Side-chain replacements in a nanobody designed against ErpA

A phenylalanine on a beta strand, followed by a glutamate and a second phenylalanine, marks the site considered here on the iron-sulfur cluster insertion protein ErpA of Xanthomonas campestris pv. campestris. The site also takes in a glutamate-rich helix and a short loop between two strands.

Target sequence: MSTLVSLPTAAPAPDYQSIDRPLNFSNAAAAKVRELIQEEGNAELALRVYIQGGGCSGFQYGFEFDENRAEDDLAVATDGVTLLVDPLSLQYLMGAEVDYTESLTGAQFVIRNPNAKTTCGCGSSFSV

Starting nanobody (VHH) sequence: EVQLVESGGGLVQPGGSLTLSCAASGFTSRITPMAWYRQAPGKKRELVAGIITSGRTEYMDSVKGRFTISRDNAKNSVYLQMNSLRAEDTAVYYCATIYLEIPRGPIGPSDTLWGQGTLVTVSS

Structure prediction before any mutation:
């Protein structure tokens, strides 16, 4: 179960459908991140998700471990693991879910983004 | 930095049994699906059985009911129990995993890591 750690001042009238939570961090993703952080040996780490320009569809998702938190970051906690997103990236990630999937052909973190009009076949790029 | 070491191969008579083991070491939180493949002389390497961390399994048709894959996440090990062995099961058996990169930048494809293999010979 994800817990909202903070919610900044509401943005101007949103164009999106009703959004109960600005960003979701699944139990499966949090569990895998906890394992990775434990192996890194730094309990201060959180997972940061961000959007940058580029890629085949114009925008790319990115992840990084970050031990620092900006005052205006949104922080979402699931099972004691923190997901961070900056306010600019959050504009593209409202209502999205950070998940982790595993199949016999691969394992990856995925973003399920209701704001994306197109997604690259690899899932790492999107347009709005 | 992850290493896979197979063991348990050998010579066995038809109808016999063997247990193969694959132990992983290194940064094992990045080990995700694990599988056994085999390659007989002159043939392509083929998936025999696979298991993901949650315990879901898959088997090739010719081994269903005879082979059982299992996983001990605490020991970072995967096992293949092979029963009712047949001559056509003779092959080099390889352990494999999909290696998960630490999240950094755009998400990209993971690499398959292979062990060096263990020979199973089924012969009367």
């Amino acid at each position: 179960m994800s817990t909202l750690v903070s919610l900044p001042t509401a943005a101007p009238a949103p164009d999106y459908q009703s959004i109960d939570r600005p960003l979701n961090f699944s139990n499966a993703a949090a569990a895998k991140v906890r394992e990775l952080i434990q192996e890194e040996g730094n309990a201060e780490l959180a997972l940061r998700v961000y959007i940058q320009g580029g890629g085949c569809s114009g925008f790319q998702y990115g992840f990084e471990f970050d031990e620092n938190r900006a005052e205006d970051d949104l922080a979402v906690a699931t099972d004691g693991v923190t997901l961070l997103v900056d306010p600019l990236s959050l504009q593209y990630l409202m209502g999205a879910e950070v998940d982790y999937t595993e199949s016999l052909t691969g394992a990856q973190f995925v973003i399920r983004n209701p704001n994306a009009k197109t997604t690259c076949g690899c899932g790492s790029s999107f347009s709005v | 930095e992850v290493q896979l070491v197979e063991s348990g191969g050998g010579l066995v008579q038809p109808g016999g049994s063997l247990t193969l083991s694959c132990a992983a070491s290194g940064f094992t939180s990045r080990i995700t699906p694990m599988a056994w493949y085999r390659q007989a002389p002159g043939k392509k390497r083929e998936l025999v059985a696979g298991i993901i961390t949650s315990g879901r399994t898959e088997y090739m048709d010719s081994v269903k009911g005879r082979f059982t894959i299992s996983r001990d996440n605490a020991k970072n090990s995967v096992y293949l129990q092979m029963n009712s062995l047949r001559a056509e099961d003779t092959a080099v058996y390889y352990c494999a995993t999909i290696y998960l990169e630490i999240p950094r930048g755009p998400i990209g494809p993971s690499d398959t890591l292979w062990g060096q293999g263990t020979l199973v010979t089924v012969s009367s």

All structures and outcomes below are predictions from a structural model, plausible but never measured. Residues are numbered sequentially along each chain, without an antibody scheme. Every replacement is made in the binder, and each mutant is compared with the parent, the best design up to that point. The starting design cannot be placed confidently on the target.

Replacing proline 33 with isoleucine in CDR1 leaves the ranking about the same. Neither version has a reliable pose, so there are no contacts to interpret.

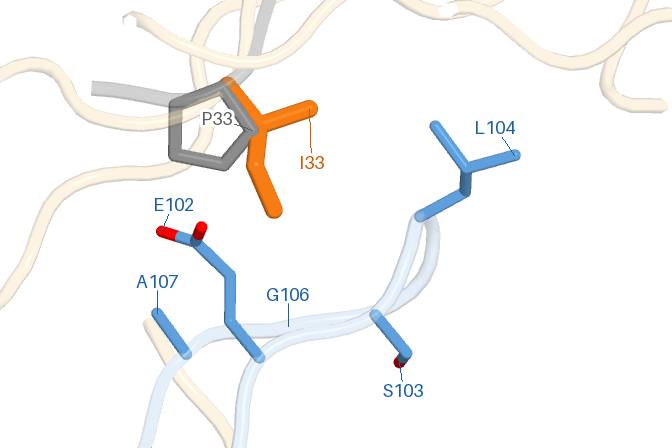
Proline 33 to isoleucine, with the old side chain in gray, the new one in orange, and target residues including Glu102 and Leu104 in blue. Dashes in these pictures mark polar contacts in a single prediction; the description keeps to bonds found in a majority of the models.

The CDR1 mutant phenylalanine 27 to isoleucine ranks better and becomes the parent. The binder now has a defined position on ErpA, but Ile27 makes no consistent contact there, so the contacts do not explain the gain.

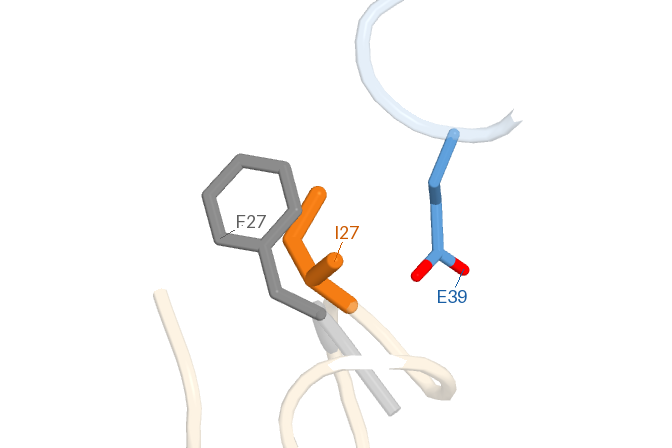
Phenylalanine 27 to isoleucine, beside target Glu39.

Changing proline 103 and isoleucine 107 to phenylalanine, both in CDR3, gives a poorer predicted binder. In the parent, Pro103 rests on target Phe65, while Ile107 forms a backbone-to-backbone hydrogen bond with target Phe63 and nestles against Phe63, Phe65 and Phe109. The mutant's placement is uncertain, perhaps because this aromatic patch cannot accommodate the added bulk.

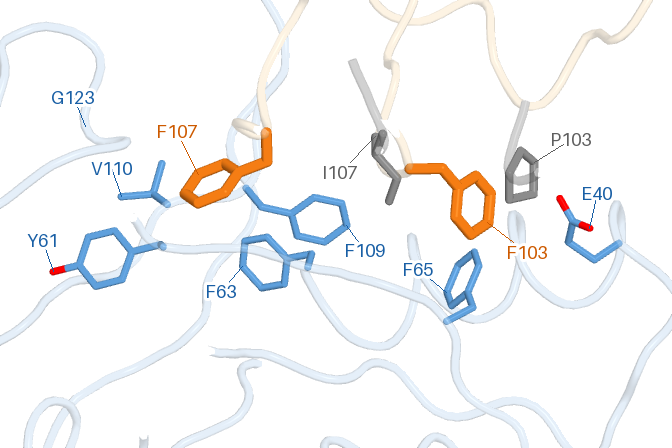
Proline 103 and isoleucine 107 to phenylalanine near target Phe63, Phe65 and Phe109, with the old binder overlaid on the new pose.

With isoleucine 98 to tyrosine in CDR3, the rank is essentially unchanged and the parent stays. Ile98 lies against target Thr105, Gly106 and Ala107. Tyrosine instead covers Leu104 through Gly106 and hydrogen-bonds to the Leu104 backbone, apparently an even trade.

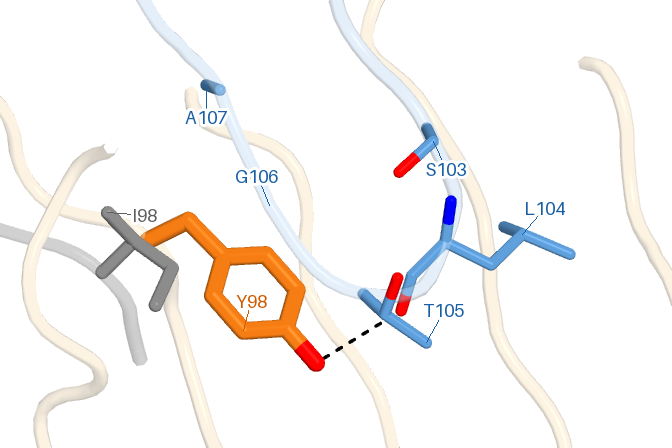
Isoleucine 98 to tyrosine, with target Ser103 through Ala107.

Serine 29 to lysine, threonine 32 to serine and proline 33 to lysine together rank worse. In the parent's CDR1, Ser29 hydrogen-bonds to target Glu39 and Pro33 leans on target Glu102. Lysines might seem suited to these acidic neighbors, yet no dependable pose remains, and no single replacement can be blamed.

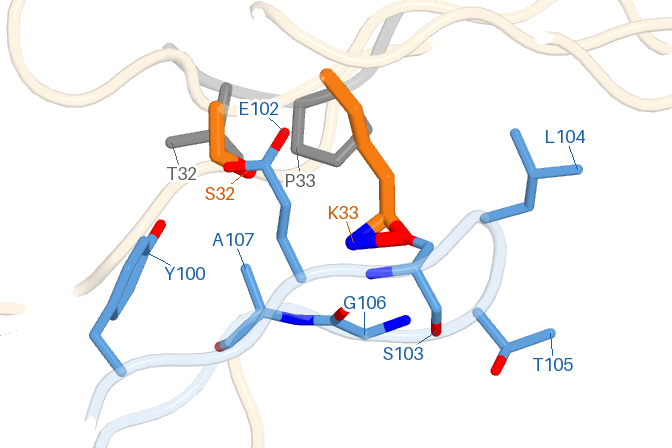
Threonine 32 to serine and proline 33 to lysine, near target Tyr100, Glu102 and Leu104.

Proline 33 to valine ranks about level with the parent and is not kept. The side-chain contact moves from target Glu102 to Leu104, a reasonable nonpolar partner. Binder Arg30 also gains a salt bridge to target Glu40, without evident net benefit.

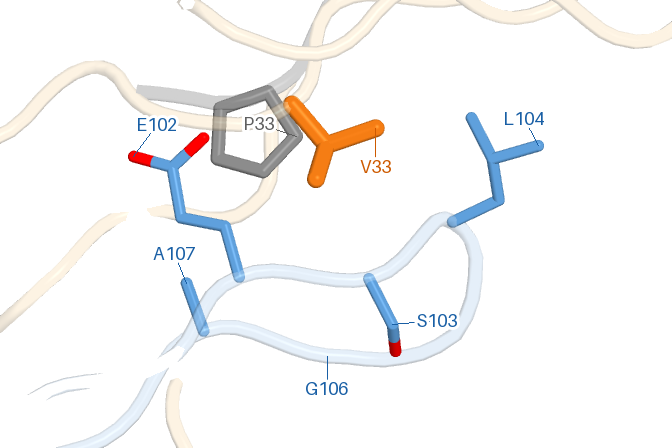
Proline 33 to valine, with target Glu102, Ser103 and Leu104.

The CDR3 mutant proline 106 to lysine is expected to be a far stronger binder and is carried forward. Proline only grazes target Tyr50, Phe63 and Glu64, whereas lysine forms a salt bridge with Glu64. This charge pair probably helps secure CDR3 along the strand bearing the two phenylalanines. Binder Arg30 and Ile31 also gain contacts with Glu35 on the target helix.

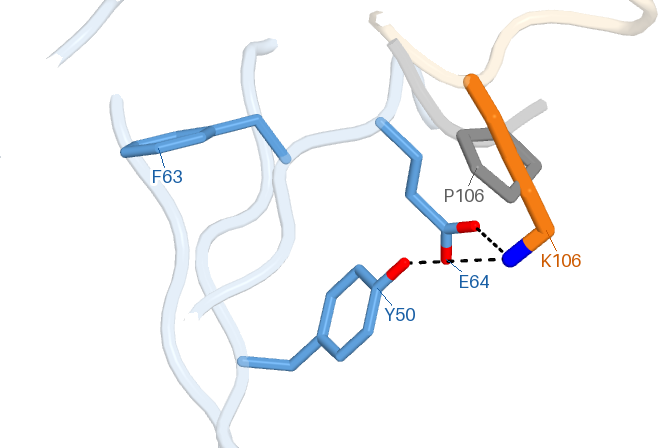
Proline 106 to lysine, with target Tyr50, Phe63 and Glu64.

Combining serine 29 to asparagine, proline 33 to methionine and isoleucine 107 to leucine yields a mutant that ranks far lower. The parent's Ser29 only brushes the target helix, but Pro33 sits on target Glu102 and Leu104, and Ile107 on target Phe63 and Phe109. Disturbing either of these closer fits could explain why the mutant has no settled pose.

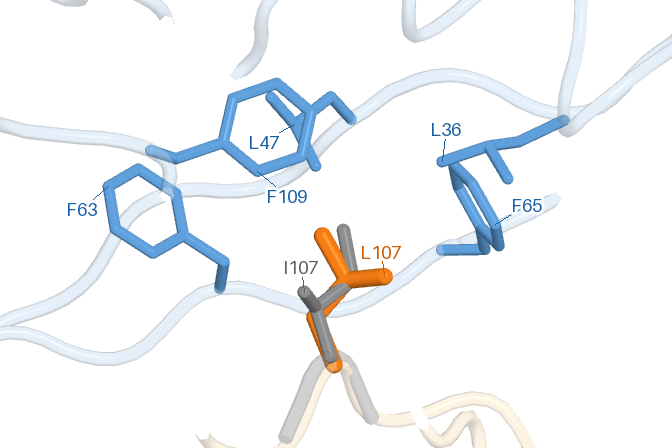
Isoleucine 107 to leucine, among target Phe63, Phe65 and Phe109.

Proline 33 to threonine makes little difference to the rank, so the parent stands. Threonine keeps the contact with target Leu104 and adds a hydrogen bond to the Ser103 backbone. Binder residues 27 to 29 gain contacts with the target helix while Arg30 loses its packing there, changes that may cancel.

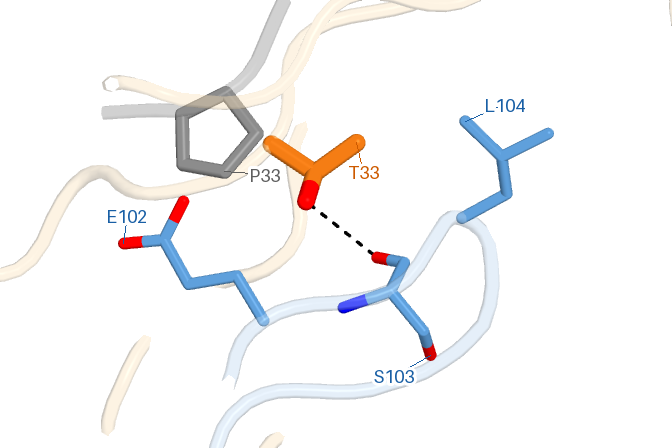
Proline 33 to threonine, with target Glu102, Ser103 and Leu104.

A mutant carrying isoleucine 27 back to phenylalanine, serine 29 to alanine and proline 33 to threonine ranks slightly higher and becomes the parent. Where Ile27 and Ser29 skimmed the target helix, Phe27 rests on its Glu39, and Ala29 fits against Glu35, Leu36 and Glu39. The Ala29 backbone hydrogen-bonds to target Lys32 and Glu39, and Thr33 again bonds to the target's Ser103 backbone. Closer seating of CDR1 is a plausible cause, though the credit cannot be divided.

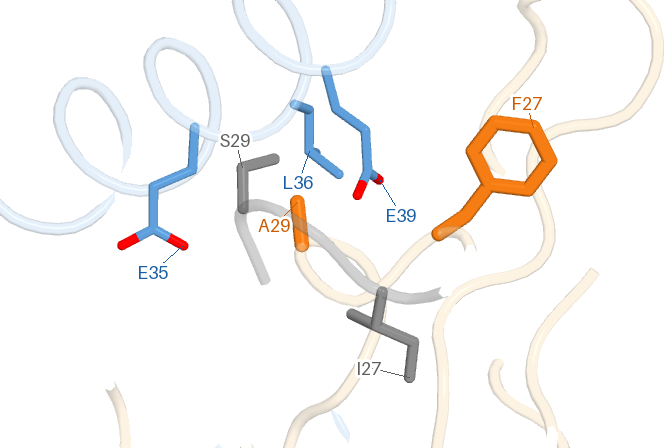
Isoleucine 27 to phenylalanine and serine 29 to alanine by target Glu35, Leu36 and Glu39, with the old binder overlaid on the new pose.

A far poorer predicted binder results from threonine 32 to glutamine, glutamate 58 to tyrosine and isoleucine 102 to arginine, one in each CDR. Gln32 adds hydrogen bonds to target Lys32 and Tyr100, and position 58 stays on target Leu104. Arg102 pairs with target Glu40 but gives up isoleucine's contact with target Leu36, while binder residues 27 to 29 lose helix contacts. The new polar bonds seem not to repay those losses.

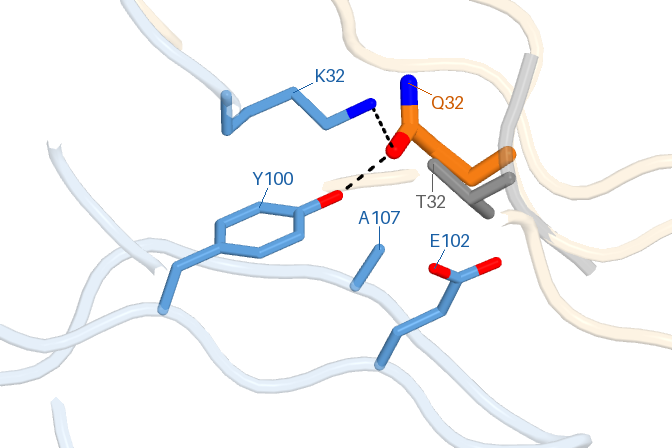
Threonine 32 to glutamine, with target Lys32, Tyr100, Glu102 and Ala107.

Alanine 29 to serine, threonine 32 to isoleucine and threonine 53 to serine rank slightly worse as a set. Ser29 adds a hydrogen bond to target Glu39 but leaves Leu36, and Ile32 keeps threonine's partners. In CDR2, Ser53 retains the side-chain bond to target Glu102 but loses the backbone one. Either loss might contribute.

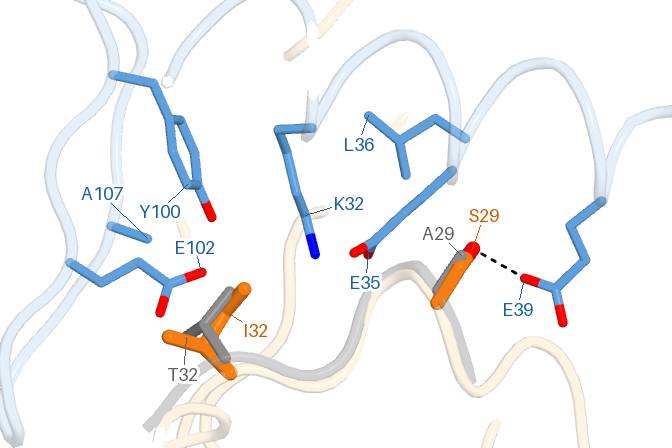
Alanine 29 to serine and threonine 32 to isoleucine, near target Leu36, Glu39, Glu102 and Ala107.

With alanine 29 to asparagine and isoleucine 102 to phenylalanine, the mutant is expected to be a weaker binder. Asn29 bonds to the backbone of target Glu35, but both positions lose contact with target Leu36, suggesting that the larger side chains fit less well. The salt bridge from binder Lys106 to target Glu64 also disappears.

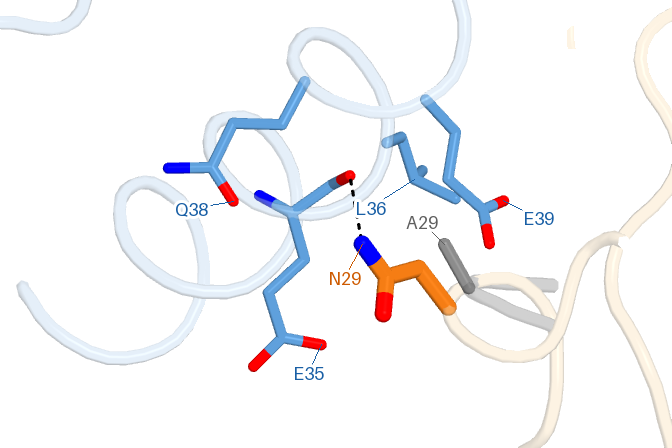
Alanine 29 to asparagine, with target Glu35, Leu36, Gln38 and Glu39.

The combination of threonine 33 to valine, isoleucine 102 to valine and isoleucine 107 to leucine ranks far worse. Val33 lacks the hydroxyl that bonded to target Ser103, and the shorter Val102 no longer reaches target Leu36. Leu107 stays on the phenylalanine patch, but its neighbor Lys106 loses the salt bridge. Several conservative changes apparently add up to a large cost.

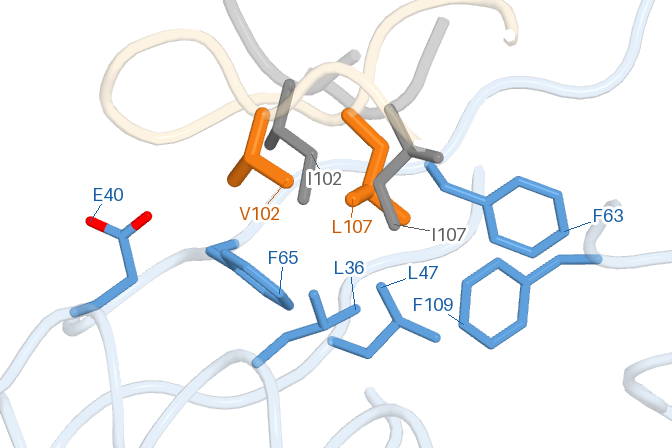
Isoleucine 102 to valine and isoleucine 107 to leucine, near target Leu36, Phe63, Phe65 and Phe109.

Isoleucine 98 to asparagine ranks slightly lower. Packing against target Thr105 and Gly106 dwindles to a light touch, and the binder's Lys106 salt bridge is again lost. Since tyrosine was tolerated in an earlier parent, this position probably benefits from a sizable nonpolar surface.

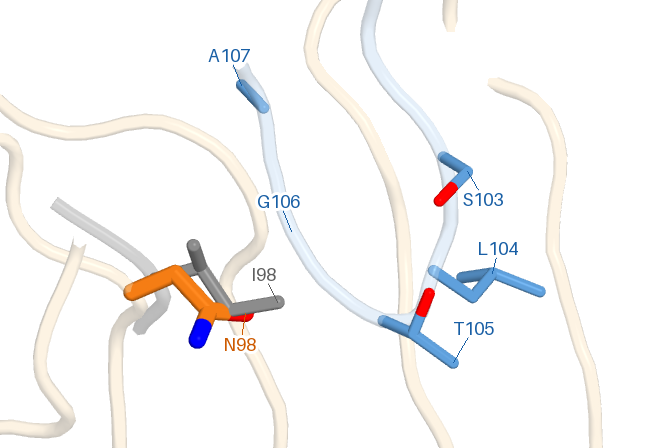
Isoleucine 98 to asparagine, with target Leu104, Thr105 and Gly106.

Alanine 29 to tyrosine, isoleucine 31 to tyrosine and lysine 106 to arginine produce a poorer predicted binder. Tyr29 loses contact with target Leu36, and Tyr31 loses the backbone hydrogen bond to target Lys32. Arg106 preserves the salt bridge and adds a bond to target Tyr50, so the bulkier CDR1 is the likelier, though unproven, cause.

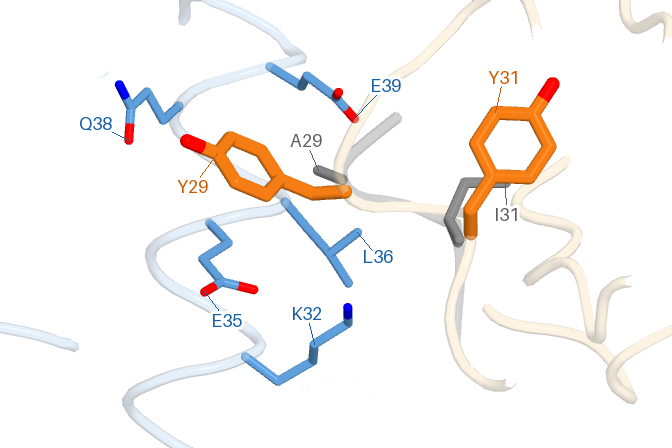
Alanine 29 and isoleucine 31 to tyrosine, near target Lys32, Leu36 and Glu39.

For arginine 30 to serine in CDR1, the rank hardly moves, and arginine is retained. The salt bridge to target Glu40 goes, while binder Phe27 and Thr28 pick up helix contacts. That bridge seems either to matter little or to be easily compensated.

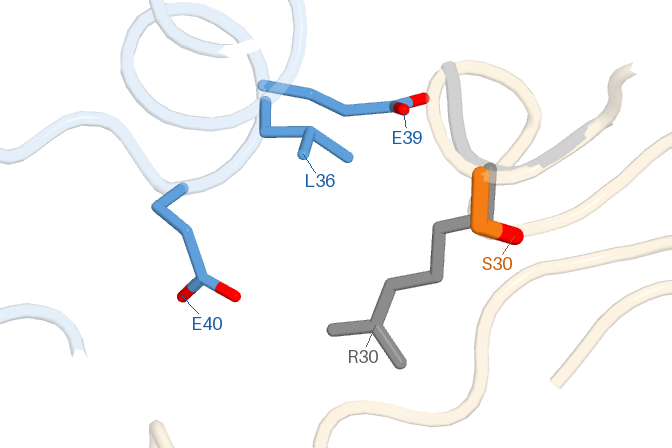
Arginine 30 to serine, with target Leu36, Glu39 and Glu40.

Proline 103 to arginine with aspartate 111 to glutamate ranks slightly better, and both replacements are kept. Neither CDR3 position touches the target consistently, before or after. The effect may be indirect, since binder Leu100 now meets target Tyr100 and binder Ile107 meets target Phe65.

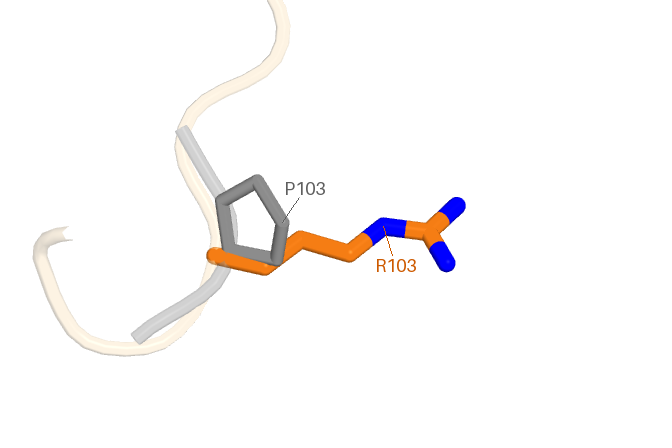
Proline 103 to arginine, with no target residue near enough to be drawn.

This mutant is the best design overall. It ranks far better than the start, and its predicted interface is moderately confident. It differs from the start by Ala29, Thr33, Arg103, Lys106 and Glu111.

Final sequence: EVQLVESGGGLVQPGGSLTLSCAASGFTARITTMAWYRQAPGKKRELVAGIITSGRTEYMDSVKGRFTISRDNAKNSVYLQMNSLRAEDTAVYYCATIYLEIRRGKIGPSETLWGQGTLVTVSS

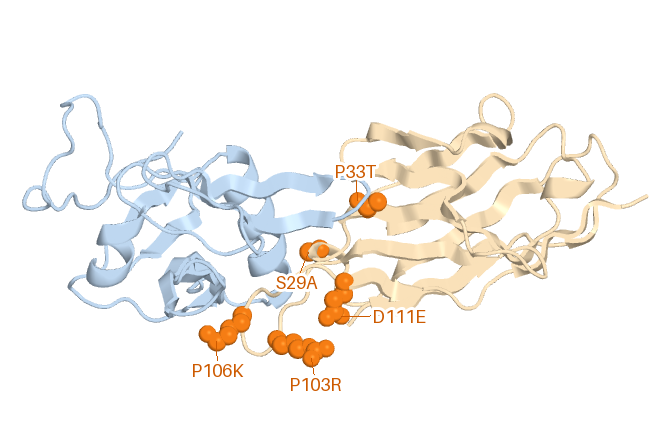
The final complex, with the target in pale blue, the binder in pale orange, and side chains that differ from the start as orange spheres.

The predictions favor a binder whose CDR3 runs along the target strand from Phe63 to Phe65, held by backbone hydrogen bonds from binder Gly105 and Ile107. The clearest single gain comes from lysine at binder position 106, opposite target Glu64. Nonpolar side chains surround that pair: Ile107 on the phenylalanines, Ile102 spanning target Leu36 and Phe65, Leu100 against target Tyr100, and isoleucine or tyrosine at 98 against the target loop.

In CDR1, the predictions lean toward a small alanine at 29, which reaches target Leu36 while its backbone bonds to the helix. Thr33 and CDR2's Thr53 supply hydroxyl groups for target Ser103 and Glu102, although position 33 also tolerates proline or valine, and Arg30 is replaceable. Designs fare worse with asparagine at 98 and, on the evidence of combined replacements only, with bulky residues at 29 or substitutes for isoleucine at 102 or 107. Extra polar bonds are generally not favored when they come at the expense of packing against target Leu36.